Designing a minibinder against a bacterial globin

The binder covers a mostly helical surface of a globin from Gammaproteobacteria, where hydrophobic side chains lie among charged ones. It has 63 residues and meets the target through its opening loop and its first and third helices.

Target sequence: MTDLVLESLELAAENIDDIVPPVYKSYFDRCPGSEALMSHIDNLVRGKMLDEVLRLVMKESYEGEQQYLDFEVNNHKLAYSVEPHMYGNLLAALRDVIRDAAGDGWTDAHEQAWDDRIALLTSEITART

Starting binder: MKRNRLYFVLEAEKILKAAEDGNYEEAFELLEYLLKSATTEEQKEFVAETAEEFIEIIRKRFQ

Structure prediction before any mutation:
Amino acid sequence: MTDLVLESLELAAENIDDIVPPVYKSYFDRCPGSEALMSHIDNLVRGKMLDEVLRLVMKESYEGEQQYLDFEVNNHKLAYSVEPHMYGNLLAALRDVIRDAAGDGWTDAHEQAWDDRIALLTSEITART
Amino acid sequence: MKRNRLYFVLEAEKILKAAEDGNYEEAFELLEYLLKSATTEEQKEFVAETAEEFIEIIRKRFQ
């Protein structure tokens, strides 16, 4: 079974050296005031946060991951000033950067897979608040 | 594939999924390769964290 979210990340990896700046720029554009909230967080910490978001989005299912999700959501809120309701915007920013980097390899199927994954993950995160 | 952030995250997930599936030899071989690929301190730290997670999967399975 091919995971289309995973496939899109592999496509993007061929074309973009550093996703961290463009993801956070897109996130800040989507969420007014978020840049000020994160002004205390340097690029190394932002990268580590994004690594955790990538790992979350790479899961096809969150069943059995509830304790892990609780830990990550609380850590992002306390350490990175990302409230649970802002995850949809962060995940959309990530998707947009990956879509642009994947280029001509990106299809409607990839778009649907990301939309489904974002909806599922956002629902799981919201349930933890 | 370039040795960028996505590369390390993607390879780490392959390692950990192989370990979760019980394919320990495959997971170990992938981890050795990823360790040899790490050239910056940030990359080395990331791989060390992946190795710790791999060990924890093994501990849980056999405890």

All structures and outcomes here are computed, so every verdict on binding is a prediction from a modeled interface. Each step alters the reference, the best design so far, and substitutions carry forward only when they improve on it.

Step 1 changes E to N at position 13, where the binder's glutamate rests against target M58. Does this make the binder bind better?

Result: No, predicted binding stays about the same. Asparagine still reaches M58, suggesting that this contact needs no charge.

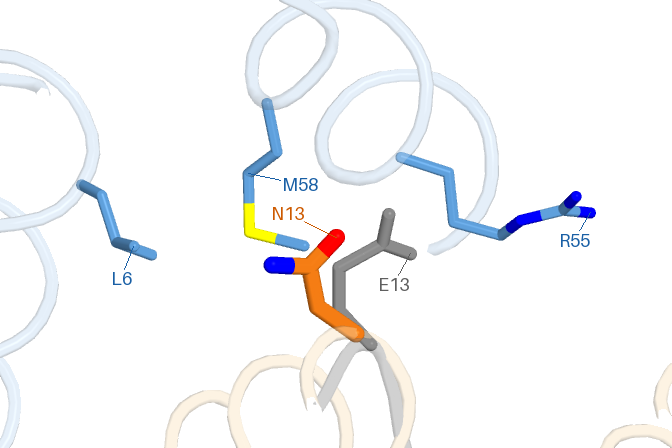
E to N at position 13 near target L6, R55 and M58, with the old side chain gray, the new one orange and target residues blue. Throughout, dashed lines are the polar contacts of just the one model drawn; the text goes by what most predictions agree on, which may be fewer bonds.

Step 2 changes E to A at position 32, in the second helix, with no lasting target contact. Is this likely to harm binding?

Result: No, it is predicted to be neutral. Alanine makes no steady contact either, which probably explains the indifference.

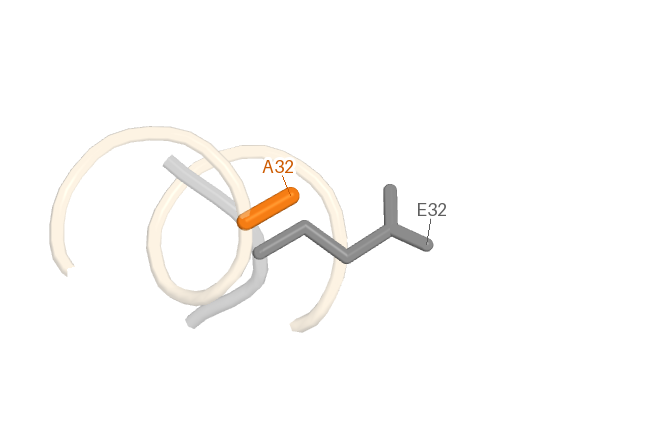
E to A at position 32, with no target residue close enough to draw.

Step 3 changes L to R at position 10, F to M at position 46 and E to D at position 53. The old residues touch target L9 and E10, lie against target D51, and form a salt bridge with target R55, respectively. Is binding enhanced?

Result: No, predicted binding is greatly diminished. The model cannot place the binder reliably, so there are no new contacts to read, and no single substitution can be blamed.

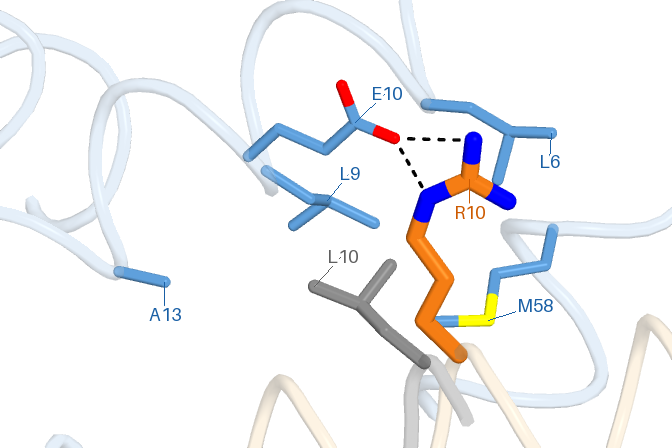
L to R at position 10, with target L6, L9, E10, A13 and M58.

Step 4 changes L to I at position 10, the leucine that touches target L9 and E10. Does the binder attach better than before?

Result: No, it is predicted to attach about as before. Isoleucine adds target L6 and M58, and binder K14 pairs with target E10, but the extra contacts bring no clear gain. The starting design remains the reference.

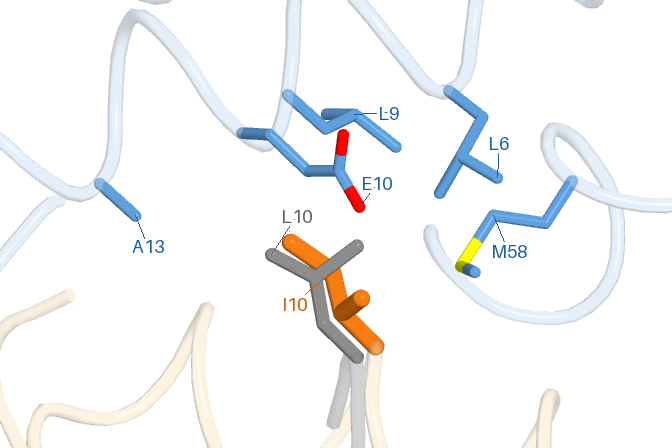
L to I at position 10 beside target L6, L9, E10, A13 and M58.

Step 5 changes M to P at position 1, E to N at position 13 and L to Y at position 16. The methionine grazes target E14, the glutamate touches target M58, and the leucine only brushes target R55. Is this an improvement or a regression?

Result: A predicted improvement, and all three enter the reference. P1 has no steady contact, N13 keeps M58, and Y16 settles against R55, as does binder E53. An aromatic ring suits arginine's flat, charged end, so tyrosine is a plausible contributor, though it is never tested alone.

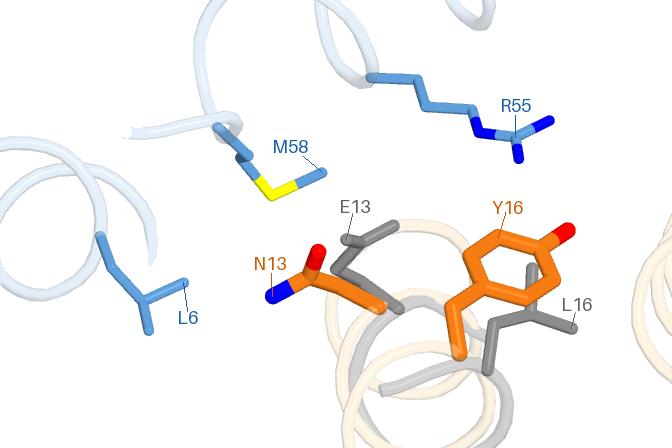
E to N at position 13 and L to Y at position 16, with target L6, R55 and M58.

Step 6 changes L to F at position 6, where leucine nestles among target A12, A13, I19 and L54. Does this make the binder bind better?

Result: No, predicted binding is far worse. Phenylalanine adds target L9 and I98, but elsewhere binder R5, V9 and E42 lose target V20, M58 and L44, respectively. New salt bridges from binder K14 and K17 do not compensate. The ring may be too bulky for this hollow, shifting the whole binder.

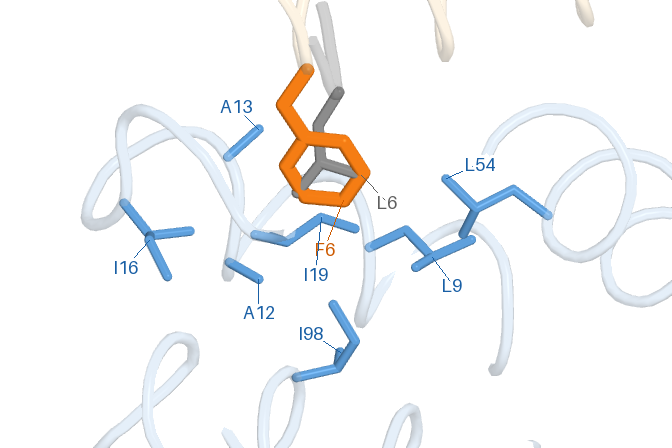
L to F at position 6 among target L9, A12, A13, I16, I19, L54 and I98.

Step 7 changes R to L at position 5, L to F at position 10 and E to R at position 42. The arginine touches target I19, V20 and G47, hydrogen-bonds to the G47 backbone and forms a salt bridge with target D51. The leucine meets target L9 and E10, and the glutamate target L44. Is this likely to be harmful?

Result: Yes, the prediction is severe harm, with no trustworthy bound arrangement. Leucine cannot supply arginine's polar bonds, but this step cannot separate that loss from the other changes.

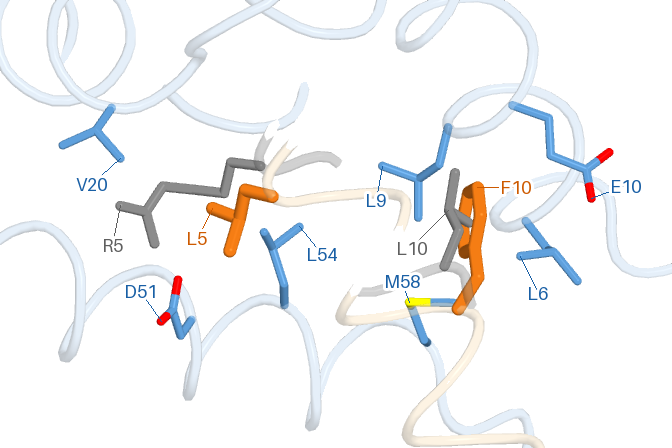
R to L at position 5 and L to F at position 10, with target L6, L9, E10, V20, D51, L54 and M58.

Step 8 changes N to D at position 4. This loop asparagine hydrogen-bonds to the backbone of target A13 and I16 and touches target D17. Is binding enhanced?

Result: No, predicted binding is diminished. Aspartate stays against D17 but loses both hydrogen bonds, probably because it lacks the amide's ability to donate them. It also puts a negative charge beside another.

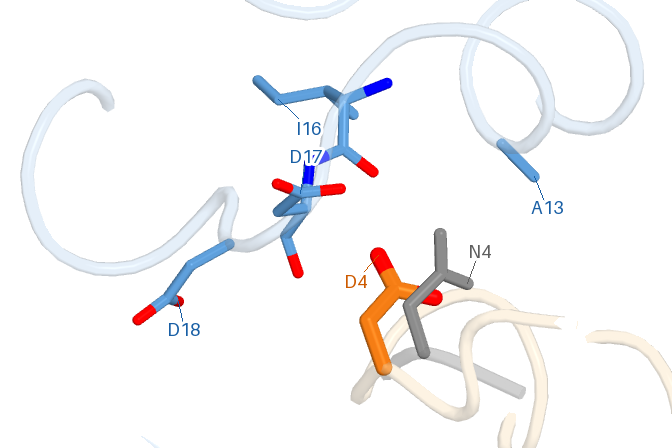
N to D at position 4, with target A13, I16, D17 and D18.

Step 9 changes L to I at position 6, F to M at position 46 and E to R at position 49. The leucine sits among target A12, A13, I19 and L54, the phenylalanine lies against target D51, and the glutamate pairs with target K48. Does the binder attach better?

Result: No, it is predicted to attach about as before. I6 trades target L54 for L9, M46 only skims D51, and R49 leans on K48 while forming a salt bridge with D51. Binder E45 loses its bridge to K48. Gains and losses may cancel.

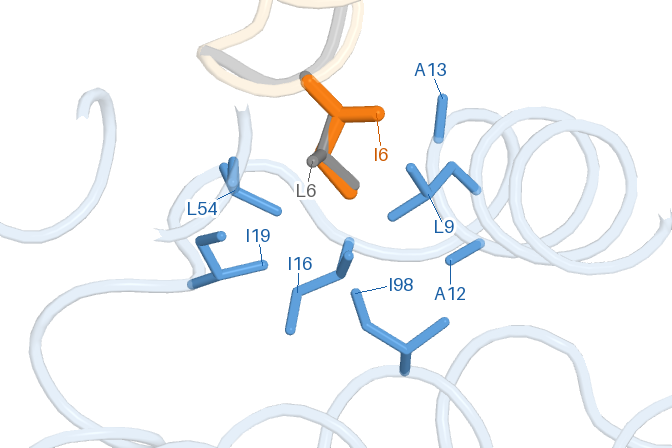
L to I at position 6 among target L9, A12, A13, I16, I19, L54 and I98.

Step 10 changes N to D at position 4, R to I at position 5 and F to M at position 46. The old residues bond to the backbone of target A13 and I16, bond to target G47 and D51, and rest on D51, respectively. Improvement or regression?

Result: A large predicted regression. I5 finds hydrophobic company in target I19, V20, L50 and L54, and M46 touches D51, but the polar bonds from positions 4 and 5 vanish. Binder Y16 and E53 also let go of target R55. Greasy contacts apparently cannot make up for these losses.

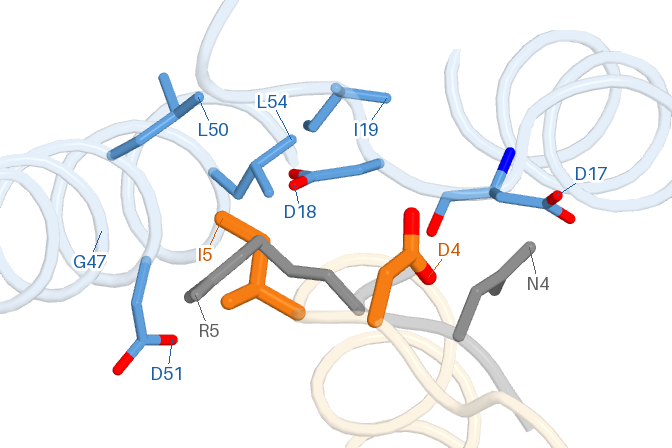
R to I at position 5 and N to D at position 4, with target D17, D18, I19, G47, L50, D51 and L54.

Step 11 changes F to V at position 46, whose ring extends from the third helix to target D51. Does this make the binder bind better?

Result: No, it is predicted to bind worse. Valine hardly reaches D51 and is probably too short to cover this surface. Its branched shape also suits a helix less well.

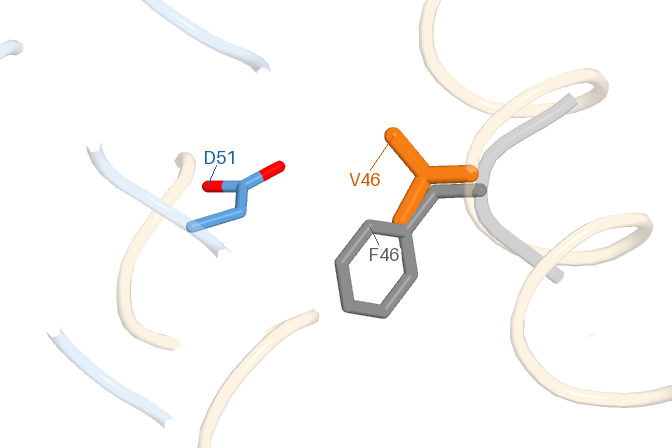
F to V at position 46, opposite target D51.

Step 12 changes L to Y at position 10, F to Y at position 46 and E to Q at position 53. The leucine touches target L9 and E10, the phenylalanine target D51, and the glutamate forms a salt bridge with target R55. Is this likely to be harmful?

Result: Yes, it is predicted to be very harmful. Y10 trades target L9 for L6, Y46 stays on D51, and uncharged Q53 loses the salt bridge. Binder E42 also leaves target L44. Both the lost charge pair and the bulk at position 10 are plausible causes.

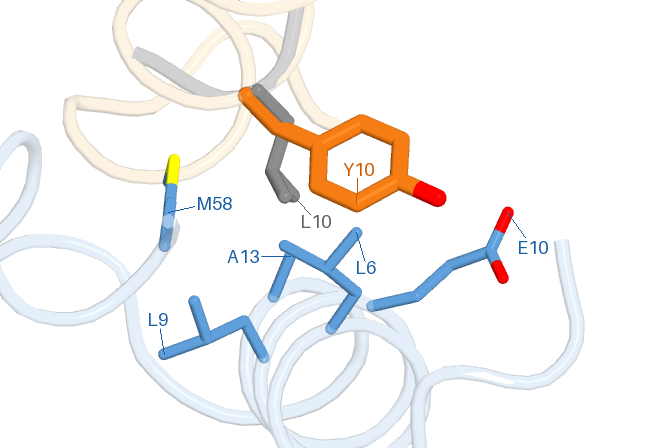
L to Y at position 10, with target L6, L9, E10, A13 and M58.

Step 13 changes N to K at position 4, the asparagine bonded to the backbone of target A13 and I16. Is binding enhanced?

Result: No, predicted binding is diminished. Lysine gains a salt bridge with target D17 and a hydrogen bond to the target E14 backbone, but loses the original two bonds. Since either charge fares worse here, the fit of the short amide seems to be what matters.

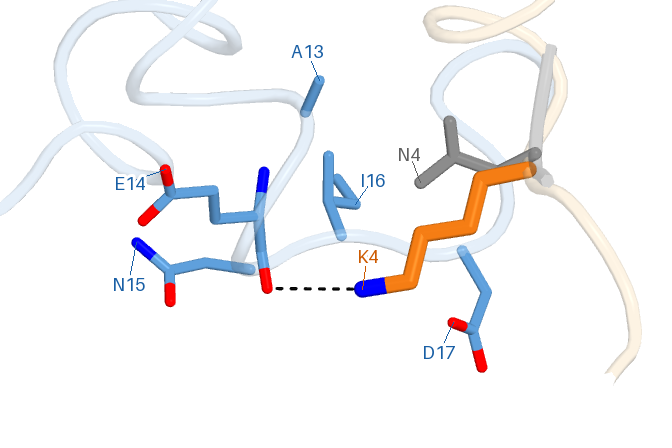
N to K at position 4, with target A13, E14, N15, I16 and D17.

Step 14 changes V to A at position 9, where the first helix meets target L54 and M58. Does the binder attach better than before?

Result: Yes, it is predicted to attach better, and this becomes the reference. Alanine keeps only L54, so added contact is not the explanation. A smaller side chain may let the helix seat more comfortably, and alanine favors helices more than valine does.

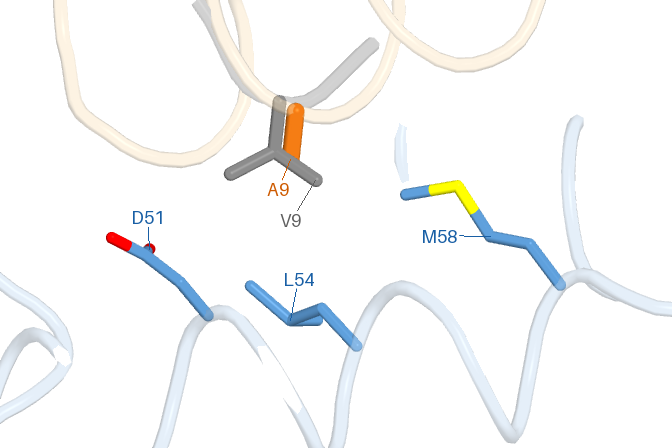
V to A at position 9, with target D51, L54 and M58.

Step 15 changes R to S at position 3, a loop residue with no steady hold on the target. Improvement or regression?

Result: A predicted regression. Serine makes no steady contact either, and a like-charge approach between binder E20 and target E65 disappears, which should if anything help. The contacts do not explain this outcome.

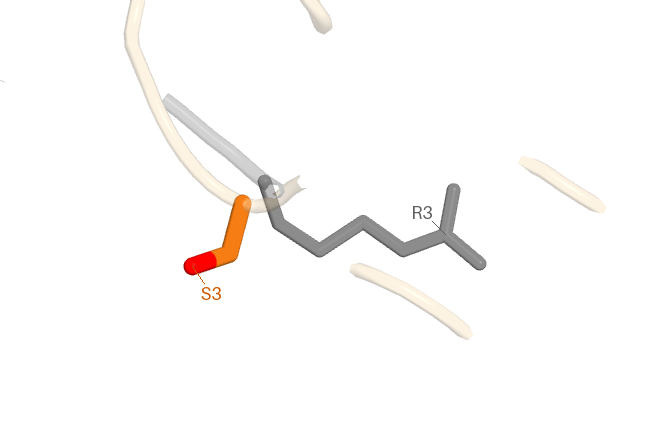
R to S at position 3, with no target residue near enough to show.

Step 16 changes R to S at position 3, L to I at position 10 and D to N at position 21. Only the leucine has steady target contacts, now L9, E10 and M58. Does this make the binder bind better?

Result: No, predicted binding is worse. S3 grazes target D17, I10 trades target M58 for L6, and N21 stays clear. The serine, unfavorable alone, could account for the decline.

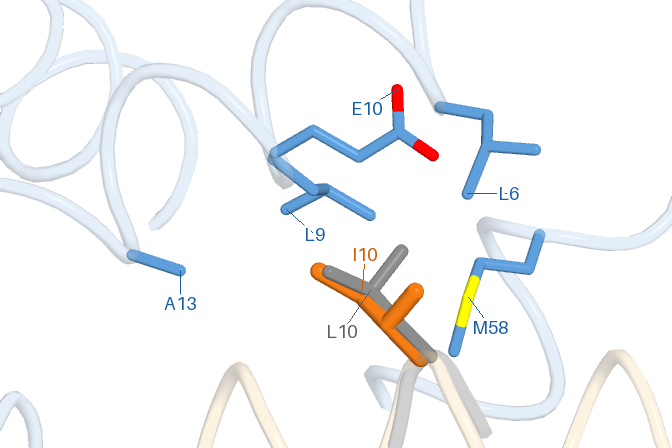
L to I at position 10, one of this step's substitutions, with target L6, L9, E10, A13 and M58.

Step 17 changes only L to I at position 10, where leucine touches target L9, E10 and M58. Is this likely to be harmful?

Result: No, it is predicted to be neutral, and leucine stays. Isoleucine again trades M58 for L6, while binder K17 pairs with target D3. The two similarly sized side chains seem interchangeable here.

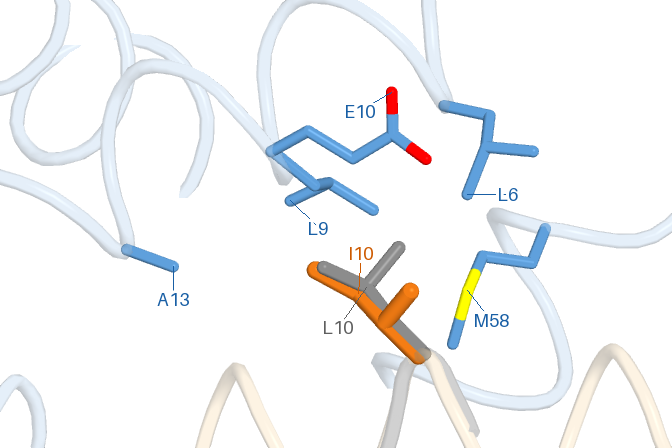
L to I at position 10 alone, with target L6, L9, E10, A13 and M58.

Step 18 changes R to L at position 5. The arginine lies along target I19, V20, G47 and D51, bonding to the G47 backbone and the D51 side chain. Is binding enhanced?

Result: No, predicted binding is greatly diminished. Leucine touches only target D51 and L54 and makes neither bond. Binder N4 also loses its hydrogen bond to target A13, and binder L6 loses target I19 and I98, suggesting that arginine holds its neighbors in place.

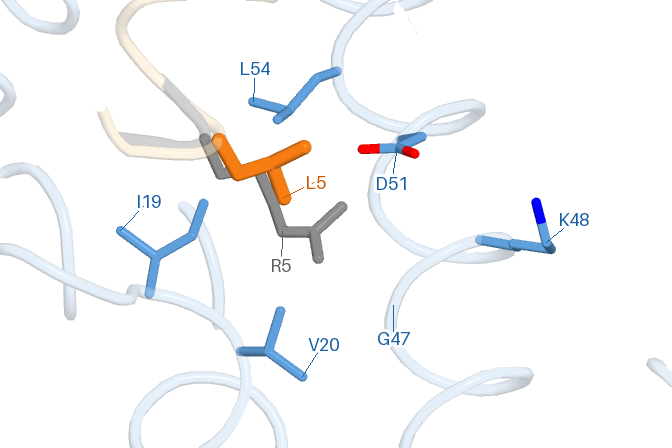
R to L at position 5, with target I19, V20, G47, K48, D51 and L54.

The best design is the reference from step 14, carrying P1, A9, N13 and Y16. It is predicted to bind far better than the start, and its interface is modeled with confidence.

Final binder: PKRNRLYFALEANKIYKAAEDGNYEEAFELLEYLLKSATTEEQKEFVAETAEEFIEIIRKRFQ

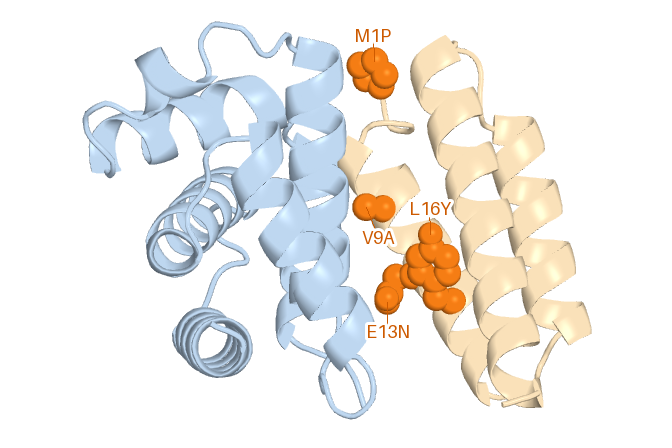
The final complex, with the target pale blue, the binder pale orange and side chains that differ from the start as orange spheres.

What does this target want? The predictions favor an anchor at binder positions 4 to 6: asparagine bonding to the backbone of target A13 and I16, arginine bonding to target G47 and D51, and leucine in the hydrophobic hollow around target I19 and L54. Further along, they favor small alanine at position 9 and leucine or isoleucine at position 10. A large side chain at position 46 suits target D51. Y16 and E53 accompany the best design at target R55, though neither is tested alone.

The predictions argue against a charge at position 4, a purely hydrophobic residue at 5, phenylalanine at 6, valine at 46 and, for unclear reasons, serine at 3. Throughout, fit and well-placed polar bonds appear to count for more than additional contacts.